# Minibinder against a DUF5615 family PIN-like protein

The target was a DUF5615 family PIN-like protein from an Anaerolineae bacterium.

Target sequence: MALKFYLDTHIAKAVAYQLRQHNIEVIRCEEVNMAAASDEAHLTYATDNGCIMVTQDDDFLILAARWQAQGKQHQGLFFVPPHLQGSAQISHIVEQIQFFVEAEQQTLDVDTDIVNQVLYL

Starting binder: LEHWRRFIREVNAEPRLTPAQIKRLKRLAFKRFLKVLPPSPYMSEAEYERESQKAFDVLMAAVRETIAQ

A model of the two together, with the target as the first chain:
């Protein structure tokens, strides 16, 4: 099962372009008309579409903790340090996602390693 | 990322390892390389290279130990 990603508005569009060049499935929230949506709507959309949420907004950390307290499941959340900007953000996110995608082909257990997990990139 | 890829190649090419041993070693490698990823804004490229090489060396020692058993 291939990993799939959903990017919030703070993640540079070039991240999506580079991931797609590596044949990695990714959705930009702008592409599905979700740019103005609430945090809960974003996490719900990502979850319903089998996507790992990728964000720099710490409000998603609060939301993920709330979902866990309610017994509500998400498909993974990758938190990107907010200070990463520009080309440094792009290369960092792309390299980290490549590591997880390669690991998925080798040894990664999605249910243990990704589902309901918050991973700090 | 290069040390992770190199380790995978080494394990897959090693005729003395069983499929179960390969699976276990790959799982160990995933967990160890996950800790080496450079999350800190203060980690230099040289520090990242050192920690990545160190992880690779520890993992190769685990391969040699597994073969010896």
């Amino acid at each position: 099962m291939a990993l799939k990603f959903y990017l919030d508005t703070h993640i540079a569009k070039a991240v999506a372009y580079q991931l797609r060049q590596h044949n990695i499935e990714v959705i930009r929230c702008e592409e599905v008309n979700m740019a103005a949506a609430s945090d809960e709507a974003h996490l719900t959309y990502a979850t319903d579409n089998g996507c790992i949420m990728v964000t720099q907004d710490d409000d998603f950390l609060i939301l993920a903790a709330r979902w866990q307290a309610q017994g509500k499941q998400h498909q993974g959340l990758f938190f990107v340090p907010p200070h990463l900007q520009g080309s440094a953000q792009i290369s960092h996110i792309v390299e980290q996602i490549q590591f997880f995608v390669e690991a998925e082909q080798q040894t990664l257990d999605v249910d243990t390693d990704i589902v309901n997990q918050v991973l700090y990139l | 990322l290069e040390h992770w890829r190199r380790f995978i190649r080494e394990v897959n090419a090693e005729p003395r390892l069983t499929p179960a041993q390969i699976k276990r070693l790959k799982r160990l490698a995933f967990k160890r390389f996950l800790k080496v990823l450079p999350p800190s804004p203060y980690m230099s490229e040289a520090e990242y290279e050192r920690e990545s090489q160190k992880a690779f060396d520890v993992l190769m020692a685990a391969v040699r130990e597994t073969i010896a058993q």

All structures and effects on binding described here are computational predictions, not experimental measurements.

## Helix 2 and the aromatic patch

Round 1 made F30L+L37E in the binder's helix 2. Phe30 lay against the target's Phe99, Phe100, Ala103, Thr107, Leu108 and Asp113, and Leu37 against Gln96 and Phe99. The calculation strongly disfavored the pair. It could not place the binder reliably, perhaps because a smaller side chain and a new charge both suited this largely hydrophobic surface poorly.

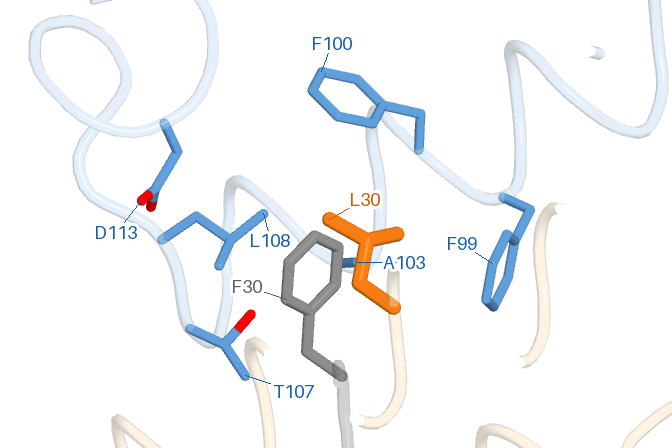
F30L near the target's Phe99, Phe100 and Ala103, with the old side chain gray, the new one orange and target residues blue. Only one of the repeated predictions is pictured each time, with dashes for its possible hydrogen bonds; a bond that most other predictions lack is treated as absent in the text.

Round 2 tried L34R+V58E. Leu34 rested on the target's Phe99 and Phe100, while Val58, in helix 3, had no lasting target contact. Computed binding rose sharply, and this design became the parent. Arg34 kept both phenylalanine contacts and hydrogen-bonded to the target's Tyr120 backbone, whereas Glu58 stayed clear. Arginine's long stem and polar tip probably suit this spot, although the substitutions were not separated.

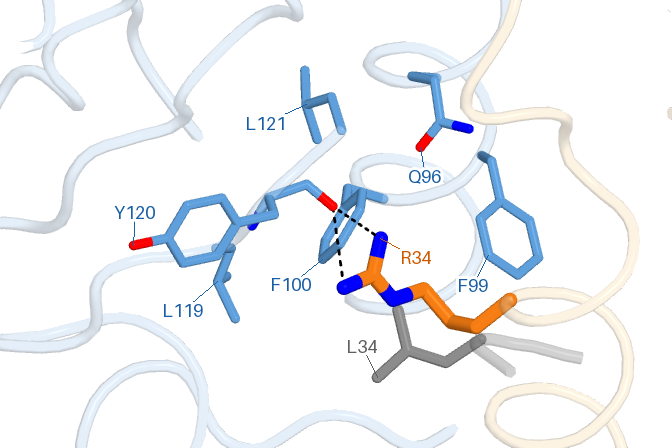
L34R beside the target's Phe99, Phe100 and Tyr120.

## Polar contacts of helices 1 and 2

In round 3, R5G removed a helix 1 arginine that leaned on the target's Glu102 and formed a salt bridge with it. The variant was predicted to bind far more weakly. Gly5 made no contact, and the binder also lost hydrogen bonds from Trp4 to Glu102 and from Leu1 to the target's Glu95. Arg5 probably steadied this whole corner.

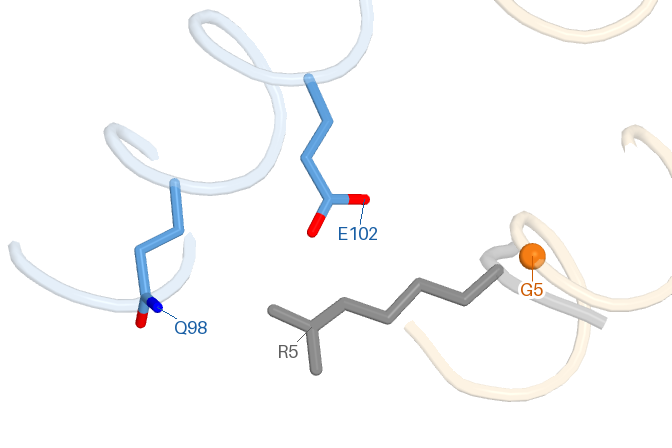
R5G near the target's Gln98 and Glu102.

Round 4 combined K26Y+R27H. Lys26 hydrogen-bonded to the target's Gln106 and touched Thr107; Arg27 had a backbone hydrogen bond with Thr107 and a salt bridge with Asp113. The modelled interface deteriorated badly. Tyr26 lay against Gln106 and Leu108, and His27 only grazed Leu108. Ring contacts apparently could not replace the polar bonds.

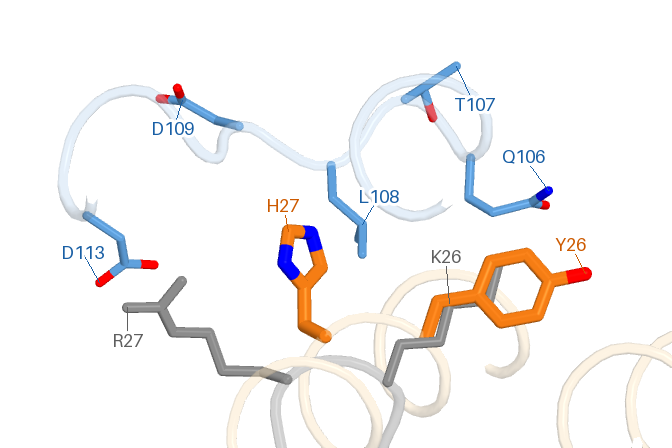
K26Y+R27H near the target's Gln106, Thr107, Leu108 and Asp113.

Round 5 made R34V, replacing the arginine that spanned the target's Phe99, Phe100 and Tyr120 backbone. Computed binding fell steeply. Val34 still touched both rings but had no side-chain donor for Tyr120, suggesting that hydrophobic contact was only part of the arginine's contribution.

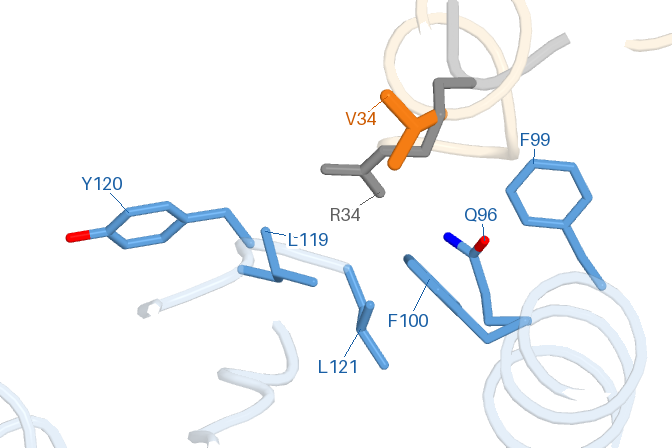
R34V beside the target's Phe99, Phe100 and Tyr120.

Round 6 paired R5Y+L37Q, altering the salt bridge to the target's Glu102 and a leucine resting on Phe99. The calculation heavily disfavored it. Tyr5 touched Glu102 without pairing charges, Gln37 lost contact, and the binder's Trp4 gave up its hydrogen bond. Either substitution could have been responsible.

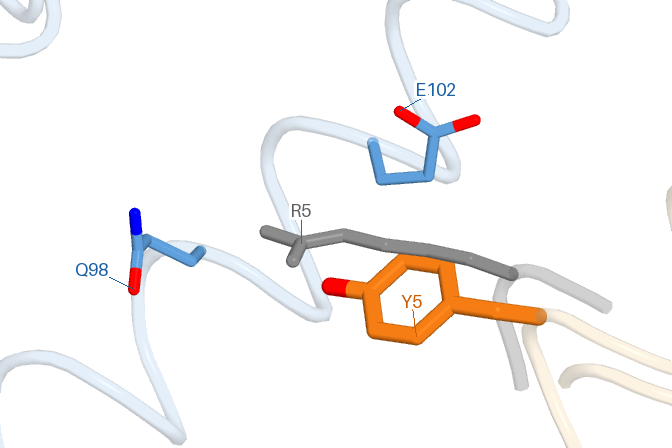
R5Y near the target's Gln98 and Glu102.

## The far end of helix 2

Round 7 introduced E2R+P38Q. Glu2, in helix 1, had no stable target contact, and Pro38 merely brushed the target's His92. The design was predicted to bind more tightly and became the parent. Arg2 remained free, while Gln38 joined Arg34 in hydrogen-bonding to the target's Tyr120 backbone. That bond, which proline cannot donate, is a plausible reason, though Arg2 may have contributed.

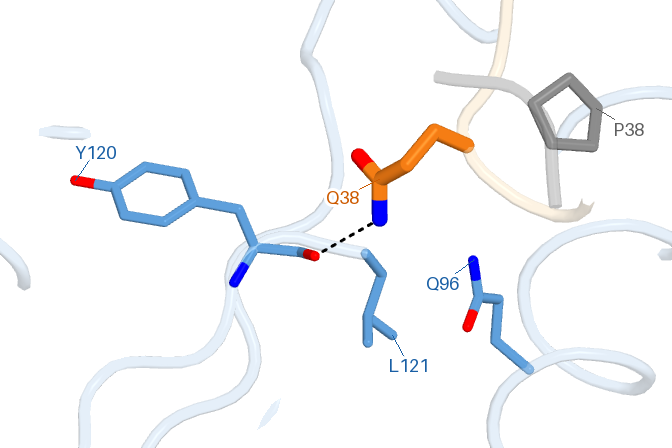
P38Q near the target's Gln96, Tyr120 and Leu121.

In round 8, S40K changed a serine that did not engage the target. Computed binding was essentially unchanged, and the parent stayed. Lys40 found no partner either, which probably explains the indifference.

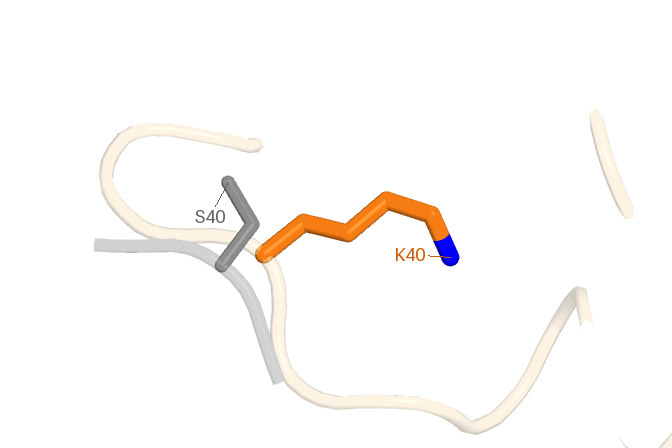
S40K, with no target residue close enough to draw.

Round 9 tested F33Y+R34N. Phe33 sat against the target's Phe99, next to Arg34 with its ring contacts and Tyr120 bond. The modelled interface held about level, and the parent was kept. Tyr33 retained Phe99, but Asn34 only skimmed Gln96, Phe99 and Phe100. New contacts elsewhere, including the binder's Pro41 against the target's Leu84 and His92, may have compensated.

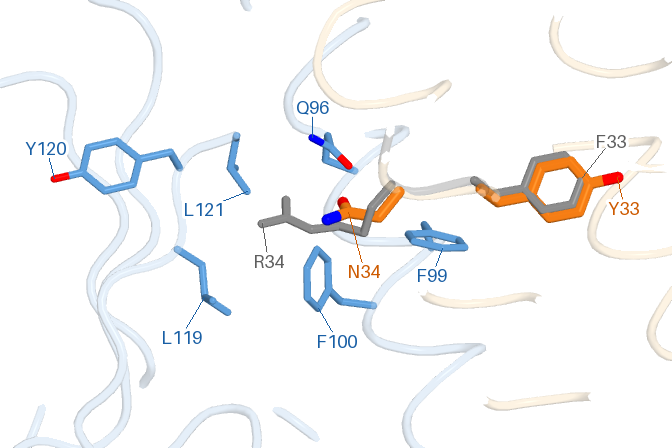
F33Y+R34N near the target's Gln96, Phe99, Phe100 and Tyr120.

Round 10, R5A+R34F, replaced the arginines bonded to the target's Glu102 and Tyr120. Much weaker binding was predicted. The binder shifted, leaving Ala5 out of contact and Phe34 against the target's Phe100 and Leu119. Losing both polar anchors probably outweighed the new aromatic contact.

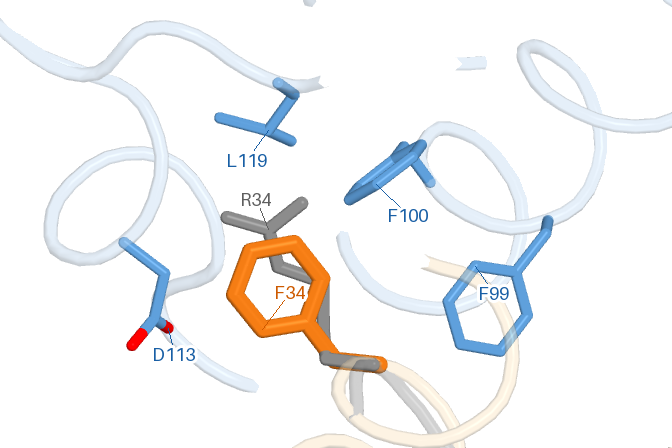
R34F near the target's Phe99, Phe100 and Leu119, with the old binder overlaid on the new pose.

Round 11 made R34N alone, again at the residue linking the target's phenylalanines to Tyr120. Computed binding dropped sharply. Asn34 touched only Phe99 and seemed too short to do the arginine's job. By comparison, Tyr33 appears to have offset this loss in round 9, although its own contacts did not show how.

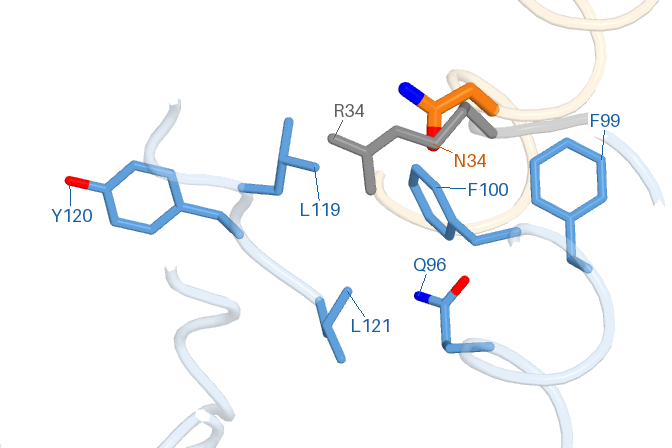
R34N beside the target's Phe99, Phe100 and Tyr120.

## The rim and center of the interface

In round 12, K26F replaced the lysine that touched the target's Thr107 and hydrogen-bonded to Gln106. The calculation disfavored it. Phe26 still lay against both residues, so the missing hydrogen bond was the likely cost, consistent with round 4.

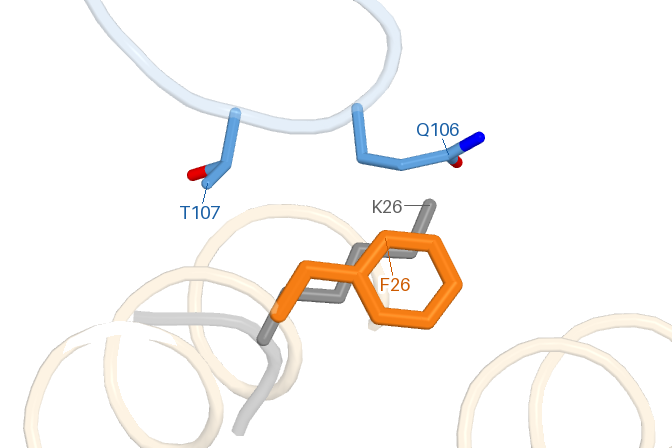
K26F beside the target's Gln106 and Thr107.

Round 13 made N12D+P39L. Asn12, in helix 1, grazed the target's Gln106, and Pro39 rested on His92. Computed binding went down. Asp12 remained marginal, Leu39 left the target, and the binder's Arg27 lost its salt bridge with the target's Asp113. That distant loss may have mattered, but could not be assigned to either substitution.

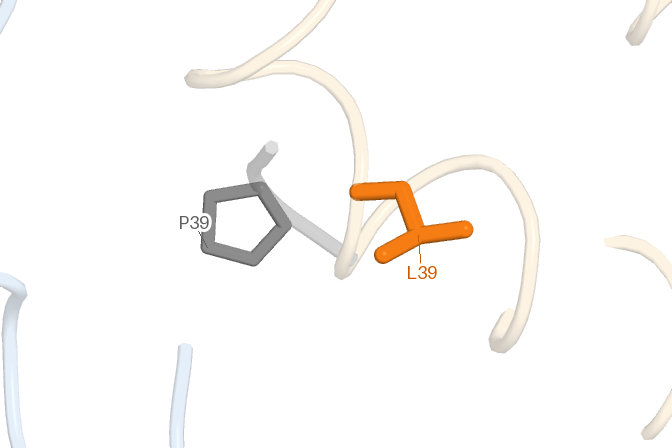
P39L, with the old binder overlaid on the new pose and no target residue close enough to draw.

Round 14 combined R5K+F30Y. Arg5 paired with the target's Glu102, and Phe30 nestled among Phe99, Phe100, Ala103 and Leu108. The modelled interface deteriorated greatly. Tyr30 kept all those neighbors, while Lys5 touched Glu102 without a salt bridge. The lost bridge was the visible suspect, though a hydroxyl in hydrophobic surroundings might also have hurt.

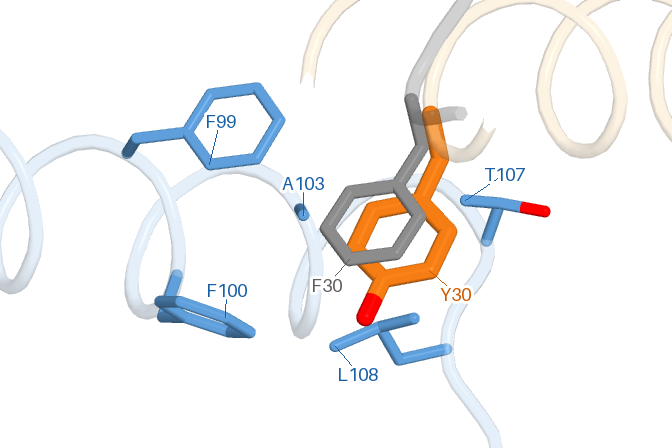
F30Y among the target's Phe99, Phe100, Ala103 and Leu108.

## The N-terminus and helix 1

In round 15, L1A shortened the binder's first residue, which lay across the target's Glu95, Gln98 and Phe99. This was predicted to bind much more weakly. Ala1 held on to none of them, suggesting that even this terminal leucine supplied important packing.

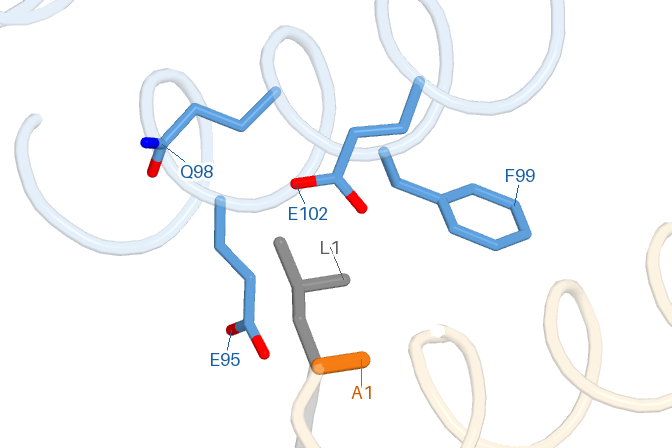
L1A near the target's Glu95, Gln98 and Phe99.

Round 16 tried L1R+F33Y, changing two residues that both touched the target's Phe99. The pair was strongly disfavored by the calculation. Tyr33 stayed on Phe99, while Arg1 left it, forming salt bridges with the target's Glu95 and Glu102 and a hydrogen bond to Gln98. Such exposed polar bonds may be worth less than hydrophobic cover, and Arg1 may have competed with the binder's Arg5, which lost its packing against Glu102.

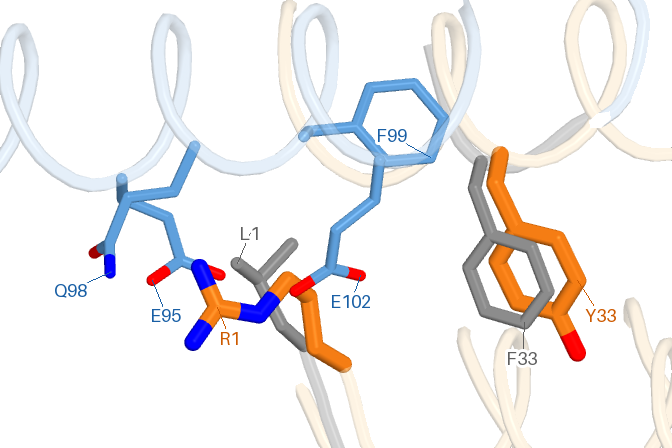
L1R+F33Y with the target's Glu95, Gln98, Phe99 and Glu102.

In round 17, V11A trimmed a helix 1 valine with no persistent target contact. The modelled interface improved, and the variant became the parent. Ala11 also stayed off the target, but the binder's Lys23 gained a backbone hydrogen bond with the target's Thr107, and Pro41 settled against Leu84 and His92. Those contacts had also appeared in round 9, so they are an uncertain explanation; alanine's preference for helices may have helped.

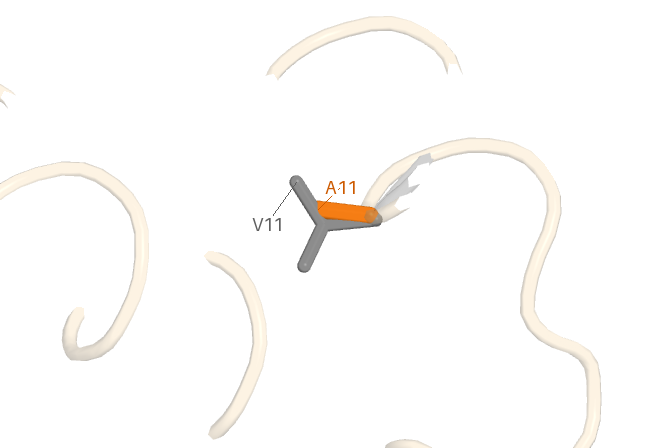
V11A, with no target residue close enough to draw.

Round 18 made R5K alone, at the salt bridge to the target's Glu102. Computed binding went far down. Lys5 scarcely reached Glu102 despite keeping the charge, which suggests that arginine's length and broad guanidinium group mattered. A loss of this kind could have accounted for round 14 without any harm from Tyr30.

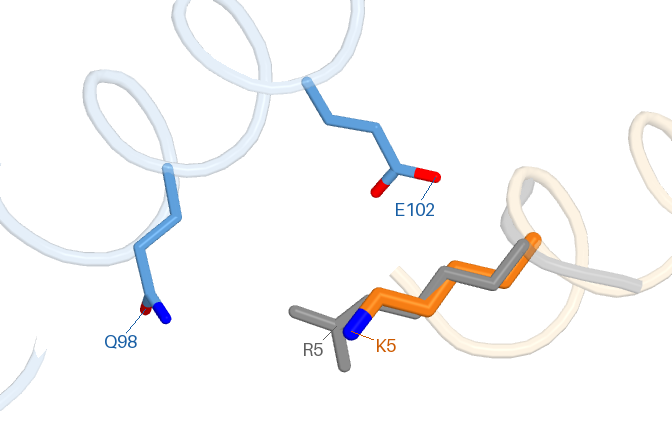
R5K near the target's Gln98 and Glu102.

## What the target wants

The best design came from round 17 and carried E2R+V11A+L34R+P38Q+V58E. It was predicted to bind far more tightly than the starting binder, with a confidently modelled interface.

Final binder: LRHWRRFIREANAEPRLTPAQIKRLKRLAFKRFRKVLQPSPYMSEAEYERESQKAFDELMAAVRETIAQ

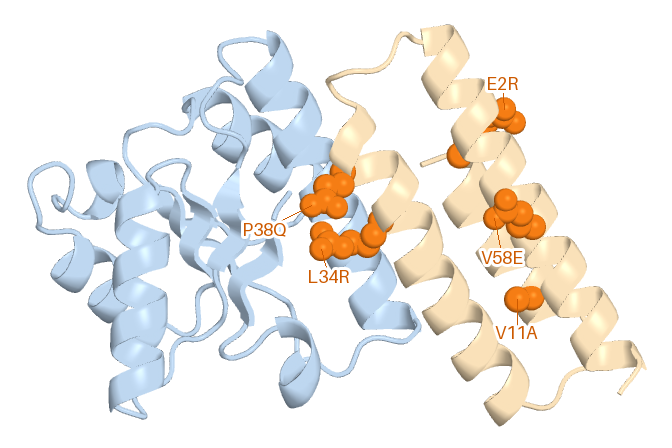
The final complex, with the target pale blue, the binder pale orange and side chains that differ from the start as orange spheres.

The predictions favor hydrophobic cover over the target's Phe99 and Phe100, supplied by the binder's Leu1, Trp4, Phe30, Phe33 and Leu37. Of these, only Leu1 was tested alone, and tyrosine remains plausible at position 33.

Around that patch, they favor long polar side chains on the binder: Arg5 for the target's Glu102, Lys26 for Gln106, and Arg34 for both the phenylalanines and the Tyr120 backbone. Gln38, also bonded to Tyr120, and Arg27, paired with the target's Asp113, fit this pattern but were changed only in pairs. Away from the target, binder position 40 tolerated lysine, and position 11 preferred alanine to valine.

The calculations argue against shrinking Leu1, replacing Arg5 even with lysine, putting rings at position 26, or shortening Arg34 on its own. Making Leu37 polar also looks risky, though it was only tried alongside other substitutions.